# Tuning an antibody against a DNA polymerase beta-like domain

The starting design is an antibody Fv that sits against the helices of its target, a DNA polymerase beta-like N-terminal domain-containing protein from Dehalococcoidia. All structures and binding effects here are computed and would need testing at the bench.

Target: MENAAVAQVFRDLADVLERKKENPFKIRSYRRAAETIEVLPVQLEQVVSEGRLRELPGVGEAIARKITEILTTGRLQKLEELRAEMSGK

Starting design: VH: EVQLVESGGGVVQPGGSLRLSCVASGFTVRDSHMNWVRQAPGKGLEWVAFVAAGKNLKYYAESVRGRFTISRDDSKNTVFLQMDSLRPEDTAIYYCAKAKEIPSPGSTHLLIDHWGQGTLVTVSS VL: QSALTQPASVSGSPGQSITISCTGTTSDVELGDSVSWYQQHPGKAPKAIIFDVSKRPSGISNRFSGSKFGNTASLTISGLQAEDEADYYCAAQDMLPHWLFGGGTKVTVL

Here is the predicted structure of the unmutated complex.
Amino acid sequence: MENAAVAQVFRDLADVLERKKENPFKIRSYRRAAETIEVLPVQLEQVVSEGRLRELPGVGEAIARKITEILTTGRLQKLEELRAEMSGK
Amino acid sequence: EVQLVESGGGVVQPGGSLRLSCVASGFTVRDSHMNWVRQAPGKGLEWVAFVAAGKNLKYYAESVRGRFTISRDDSKNTVFLQMDSLRPEDTAIYYCAKAKEIPSPGSTHLLIDHWGQGTLVTVSS
Amino acid sequence: QSALTQPASVSGSPGQSITISCTGTTSDVELGDSVSWYQQHPGKAPKAIIFDVSKRPSGISNRFSGSKFGNTASLTISGLQAEDEADYYCAAQDMLPHWLFGGGTKVTVL
């Protein structure tokens, strides 16, 4: 999965949380993670395979777990759940 | 019916190399998360290596990083484990293992849902 | 060493219930909701019997149940039978796709 695609998942997550008026600090942390990933000069998969994911700026434990889920599965379950909630009328 | 058949185990000297094969049937290797898990004689299970479904994303346990390489040949529906610089502590039964995604609240988990019968690797000093 | 602690052995008589514990180390490993349990008979490959703490794969007897409280997961085998004599391993994922296995528990049926 390309770095830009991973970054977009975090931007989408932040956008959904913002529409739900969720915690603004969490929203900013996801957008910061997206920026870090977007500009990363190497493939994110390489960083993960080398065990260096938490060395990235703005990537703590919670974000690192989301990154590995996205890379491994192609999806983020939390985002899928939030989208399903938003589509219910 | 899902089946996983490992082969290529044997006796090697320390510093030697060995290549394990895992031929799959009943499912497509490219579409599945594939693993190697080992069990030293009389010991517990230890996860060794992983390759993600549909991509060339690979992970290794720290104990084998830099020495082992997982790969697959989609045309042969086969997973491999190339083992280099073998050590006595690598002596184990090596299982090929298929994992599936389990969607759960807030996260996706993996479950090893099928195991091969294993192939024995002995690294004699 | 194992990041998940299990008792080395547990025994019971036919018809009884037994429980196997699985605890993450308090400083380095916290159990999440990904806990799975694997049964391994001697000379055989492991088989999944519980996933996501408490769910059973298709074909697994309802005598096997799982739970979690705090940082300890439990596997309970009710109505203990001779064929339940095996090694049992808990597993958790600290980060996909890494599996952490417990050291295993040998179940003996008296």

H: and L: mark the antibody's heavy and light chains, and unprefixed residues belong to the target. Numbering is sequential along each chain.

In CDR-H2, H:F50 rests against T72, H:L57 against E45 and L71, and H:Y59 against V48. Framework H:R65 hydrogen-bonds to the backbone of S49. CDR-H3 reaches E69, T73, R75 and E81, while CDR-L3 follows the helix from A64 to T72.

Each variant is compared with the parent sequence, the best design so far.

## Variant 1

Q: Do H:S107T and H:T108I favour or disfavour binding?

A: They are predicted to do neither, so the parent sequence stays. In CDR-H3, isoleucine at H:108 gives up threonine's hydrogen bonds to E69 but extends its packing from E69 and T73 to R75 and Q77. H:107, which only grazed E69 and Q77, now hydrogen-bonds to E69. Gains and losses may cancel.

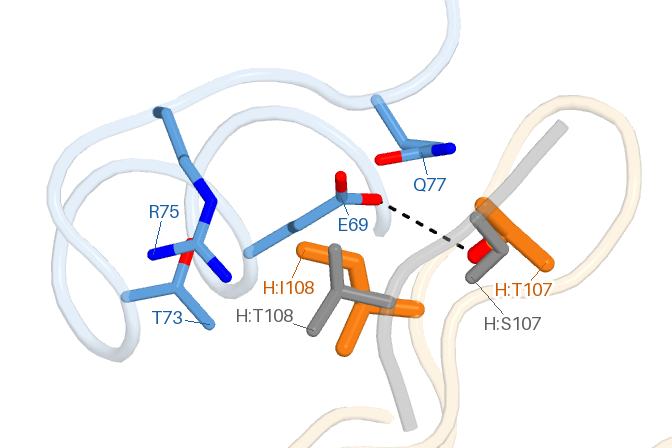
H:T108I and H:S107T beside E69, T73, R75 and Q77, with old side chains gray, new ones orange and target residues blue. Each close-up shows one of several predicted models, with close polar atoms joined by dashes; only those that persist from model to model count as bonds in the text.

## Variant 2

Q: What is the verdict on H:E101G with H:S104P?

A: Strongly detrimental in the prediction, and the pair is dropped. H:E101 lay against T73 and formed a salt bridge with R75, which glycine cannot do. H:S104 only brushed Q77 and E81, though proline could constrain CDR-H3. The variant has no reliable placement, so either explanation is tentative.

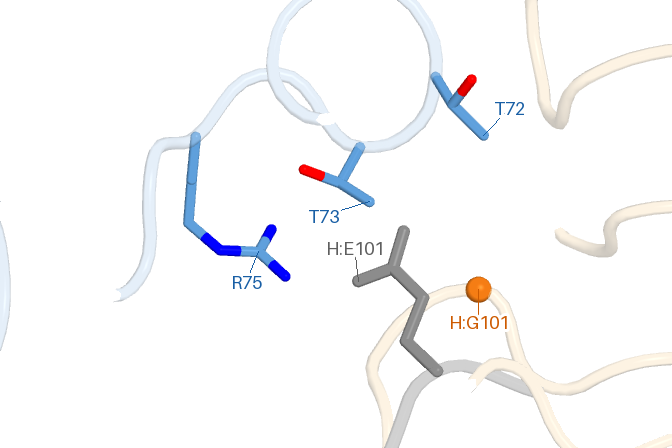
H:E101G near T72, T73 and R75, with the variant laid onto the earlier design's pose.

## Variant 3

Q: Are H:P103G and H:S107Y better, worse or a tie?

A: Far worse, as modelled, with no trustworthy binding geometry. Both original residues skimmed Q77, and H:S107 also E69. Losing proline may loosen CDR-H3, or tyrosine may be too bulky here. Neither is kept.

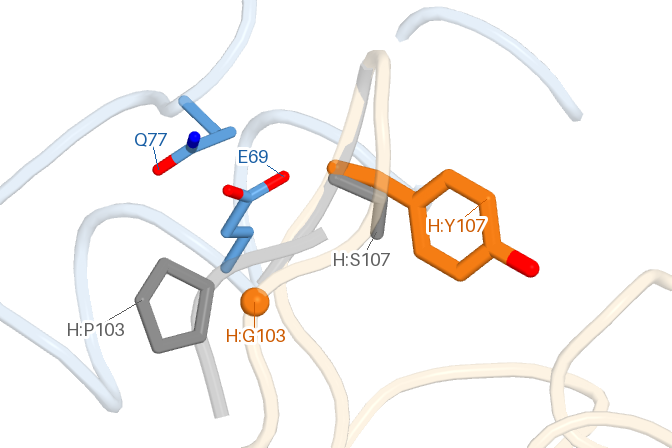
H:S107Y and H:P103G with E69 and Q77.

## Variant 4

Q: Do H:L57Q and H:P105F help or hinder binding?

A: They are expected to hinder it greatly and are discarded. Glutamine puts a polar amide where H:L57 packed against E45 and L71. Phenylalanine replaces a rigid CDR-H3 proline that just reached E81. The variant's position is too uncertain to read new contacts.

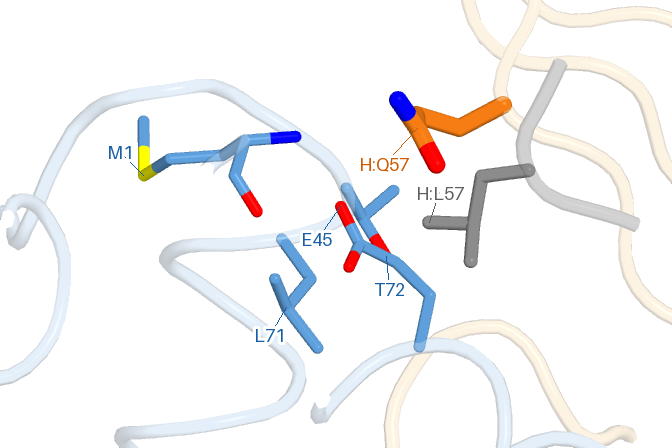
H:L57Q among M1, E45, L71 and T72.

## Variant 5

Q: What is the call on H:T108I with L:H98K?

A: Beneficial by prediction, and this becomes the parent sequence. Isoleucine again trades hydrogen bonds to E69 for broader packing across E69, T73, R75 and Q77, whose side-chain carbons can suit a nonpolar neighbour. L:98 in CDR-L3 has no lasting target contact before or after, but nearby L:D94 gains a salt bridge with R65. Since H:T108I only tied in variant 1, its partner substitution seems to matter.

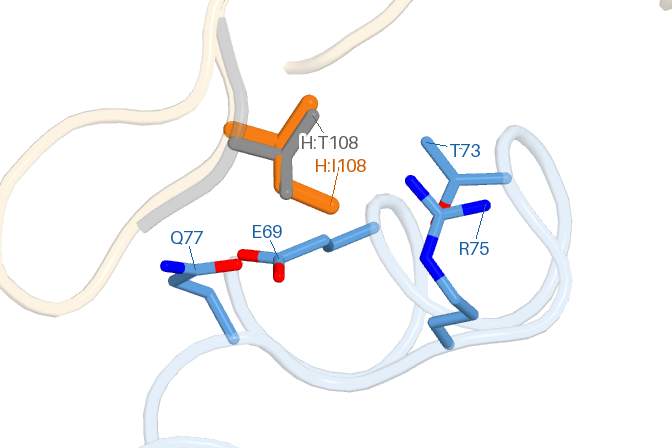
H:T108I against E69, T73, R75 and Q77.

## Variant 6

Q: Better, worse or level for H:L57A and H:Y59L?

A: Much worse, the prediction says, and both are rejected. These substitutions shrink the CDR-H2 side chains covering E45, L71 and V48. Lost nonpolar contact is a plausible cause, though the variant never settles convincingly on the target.

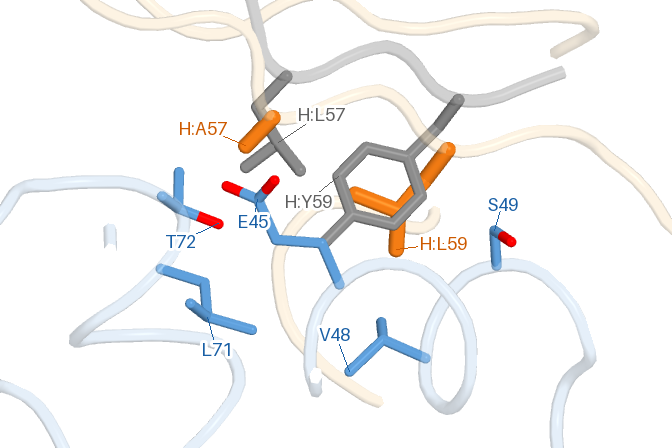
H:L57A and H:Y59L near E45, V48, S49, L71 and T72.

## Variant 7

Q: Does pairing H:S104G with H:S107Q favour binding?

A: It disfavours predicted binding, so the parent sequence stands. H:104 still only brushes Q77 and E81, and H:107 only E69 and Q77. H:I108 even gains a backbone hydrogen bond to E69. The contacts do not explain the decline.

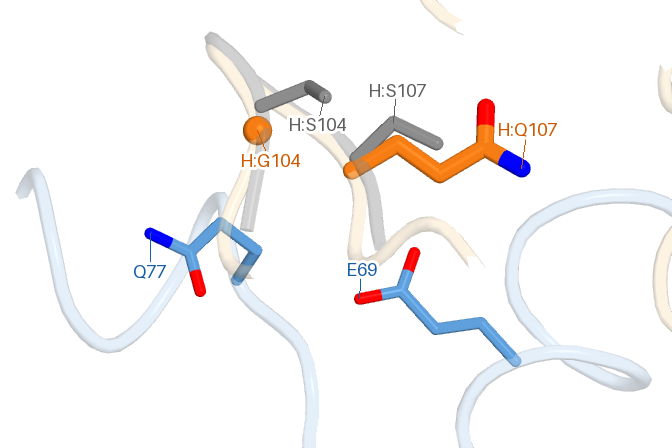
H:S104G and H:S107Q with E69 and Q77.

## Variant 8

Q: What is the verdict on H:I108T with L:M95S?

A: Detrimental, as computed, and neither carries forward. Threonine recovers a hydrogen bond to E69 and still meets T73, but loses the packing with R75 and Q77. L:M95 lay against A64 and T68, whereas the short, polar serine merely grazes R65 and T68. Reduced packing at either site could be responsible.

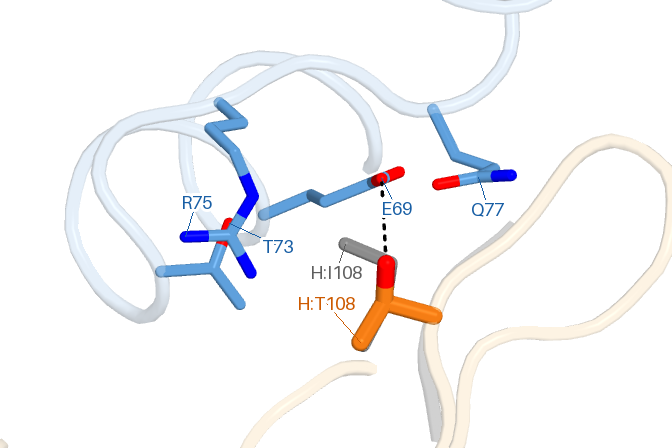
H:I108T beside E69, T73, R75 and Q77.

## Variant 9

Q: Do H:G54R and H:S104T come out better, worse or tied?

A: Better in the model, and both join the parent sequence. H:54 in CDR-H2 makes no persistent target contact as glycine or arginine, and H:104 stays at the fringe of Q77 and E81. The contacts offer no explanation, although loop shape or overall charge might contribute.

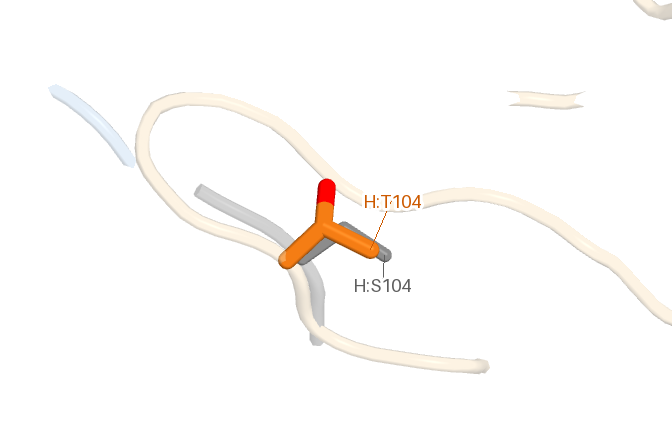
H:S104T, with no target residue close enough to draw.

## Variant 10

Q: Do H:F50N and H:Y59F work for or against binding?

A: Predicted binding is about the same, and the parent sequence is retained. Asparagine loses the contact H:F50 made with T72, while phenylalanine at H:59 keeps tyrosine's contact with V48. This suggests that the H:50 ring and the H:59 hydroxyl are dispensable in this background.

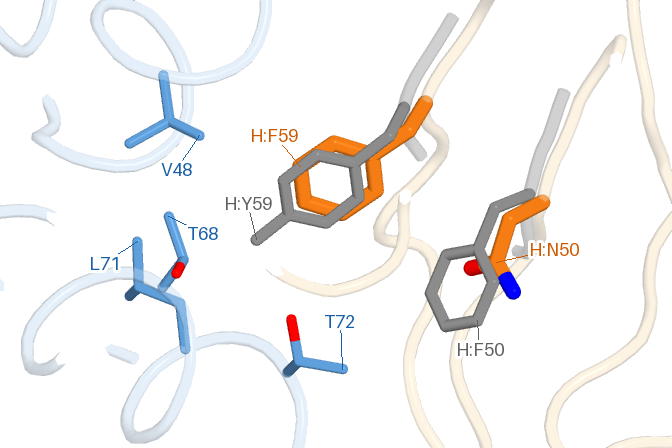
H:Y59F and H:F50N near V48, T68, L71 and T72.

## Variant 11

Q: What is the call on H:K58T with L:L96S?

A: Detrimental, by prediction, and the pair is set aside. L:L96 lay against E69 and hydrogen-bonded to T68 through its backbone, but serine only skims V48 and T68. H:58 in CDR-H2 loses a faint contact with S49.

CDR-L3 appears to shift as well. L:M95 swaps T68 for E61, and L:D94 loses its R65 salt bridge, which may outweigh escaping the like charge of E61.

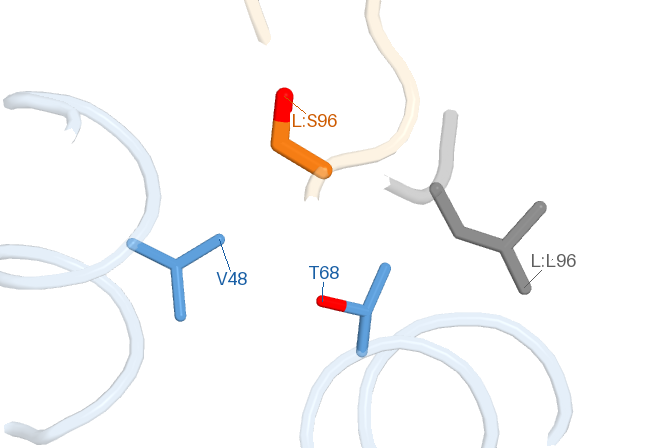
L:L96S near V48 and T68, with the old binder laid onto the new pose.

## Variant 12

Q: Better, worse or a tie for L:D33N and L:Q93F?

A: Far better in the prediction, giving a new parent sequence. Neither L:33 in CDR-L1 nor L:93 in CDR-L3 holds a steady target contact before or after, so the effect looks indirect.

L:M95 leaves A64, gaining contact with E69 and a backbone hydrogen bond to T68, and L:L96 now meets R65. L:D94 loses its backbone hydrogen bond to R65 but is no longer close to the negative E61. Removing a charge or adding a ring may have reseated CDR-L3.

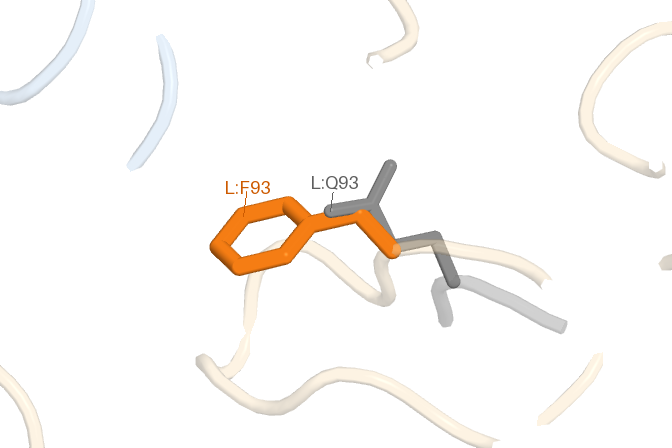
L:Q93F, with no target residue near enough to show.

## Variant 13

Q: Do H:L57T and H:I108G favour or disfavour binding?

A: They strongly disfavour modelled binding and are dropped. Threonine only grazes E45 and L71, where leucine packed. Glycine retains a faint contact with Q77 and abandons E69, T73 and R75. New packing between H:K55 and L71 apparently cannot make up for thinning both patches.

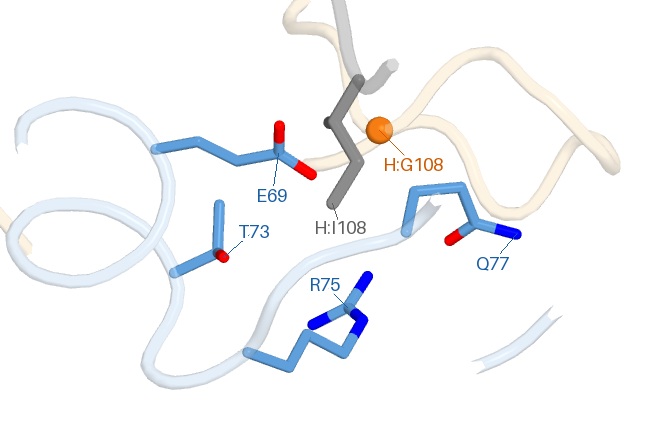
H:I108G with E69, T73, R75 and Q77.

## Variant 14

Q: What is the verdict on H:N56D with L:M95I?

A: Very detrimental, as predicted, so the parent sequence stays. L:M95 spanned R65, T68 and E69, with a backbone hydrogen bond to T68. Isoleucine keeps only E69, and L:P97 loses V48 and T68. A shorter, branched side chain may fit this helix poorly. H:56 in CDR-H2 has no stable target contact either way, but its new charge could also matter.

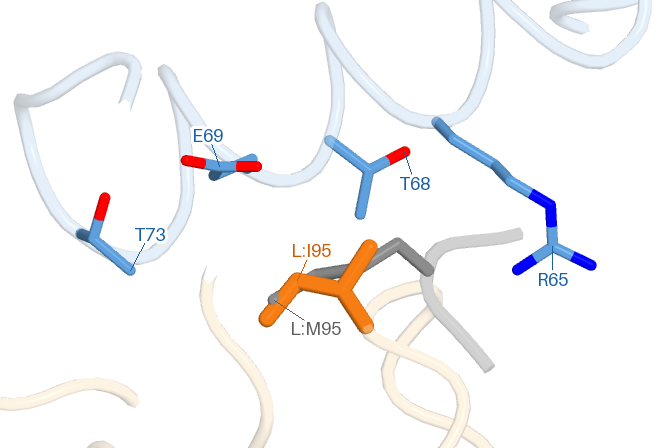
L:M95I beside R65, T68, E69 and T73.

## Variant 15

Q: Are H:A52F and H:L57N better, worse or level?

A: Predicted to be far worse, and neither is adopted. H:A52 in CDR-H2 just reached T72, where a large ring might crowd the interface. Asparagine is shorter and more polar than the leucine covering E45 and L71. With no dependable model of the complex, both reasons are conjecture.

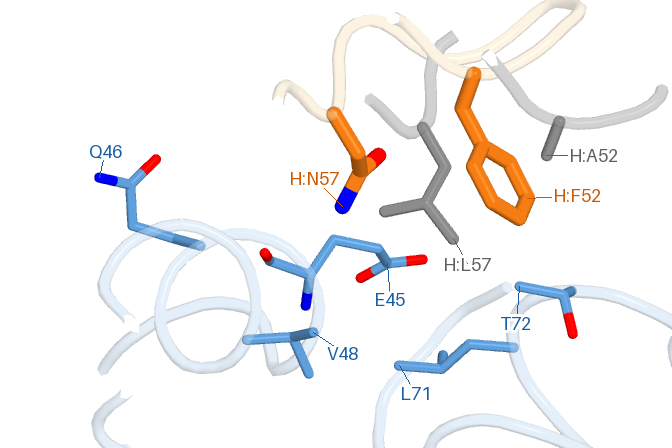
H:L57N and H:A52F near E45, V48, L71 and T72.

## Variant 16

Q: Do H:A52T and H:K55M help or hinder binding?

A: They hinder predicted binding severely and are rejected. Threonine adds a branch near T72, and methionine removes the charge from a CDR-H2 lysine that brushed L71, T72 and G74. Those light contacts explain little, and the variant cannot be placed reliably.

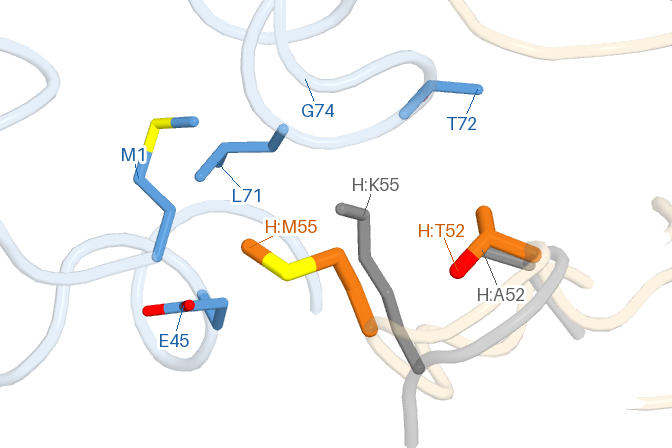
H:K55M and H:A52T near E45, L71, T72 and G74.

## What this target wants

The best design is variant 12, predicted to bind far better than the start through a confidently modelled interface. It carries H:G54R, H:S104T, H:T108I, L:D33N, L:Q93F and L:H98K.

Final design: VH: EVQLVESGGGVVQPGGSLRLSCVASGFTVRDSHMNWVRQAPGKGLEWVAFVAARKNLKYYAESVRGRFTISRDDSKNTVFLQMDSLRPEDTAIYYCAKAKEIPTPGSIHLLIDHWGQGTLVTVSS VL: QSALTQPASVSGSPGQSITISCTGTTSDVELGNSVSWYQQHPGKAPKAIIFDVSKRPSGISNRFSGSKFGNTASLTISGLQAEDEADYYCAAFDMLPKWLFGGGTKVTVL

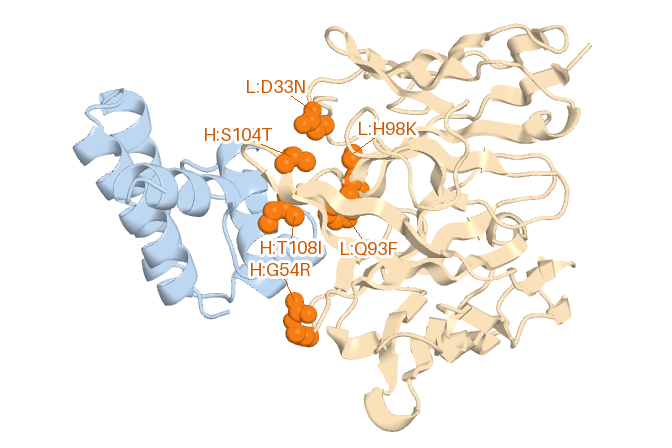
The final complex, with the target pale blue, the binder pale orange and side chains that differ from the start as orange spheres.

Every substitution came with a partner, so preferences at single positions are inferences. The predictions favour nonpolar coverage of the target's helices: leucine at H:57 against E45 and L71, an aromatic ring at H:59 over V48, and isoleucine at H:108 across E69, T73, R75 and Q77. In CDR-L3, they favour flexible L:M95 along R65, T68 and E69, flanked by L:L96 at R65 and L:P97 at V48 and T68.

Acidic side chains suit the target's arginines, with H:E101 meeting R75 and L:D94 meeting R65, though acids near E61 risk repulsion. H:R65 and H:G106 retain hydrogen bonds to S49 and E81. Positions without direct contact also deserve attention, since the largest predicted gain comes from L:N33 and L:F93 together.

The predictions argue against smaller or polar residues at H:57, serine at L:95 or L:96, isoleucine at L:95, and glycine at H:101 or H:108. They also discourage enlarging H:A52 or replacing the CDR-H3 prolines.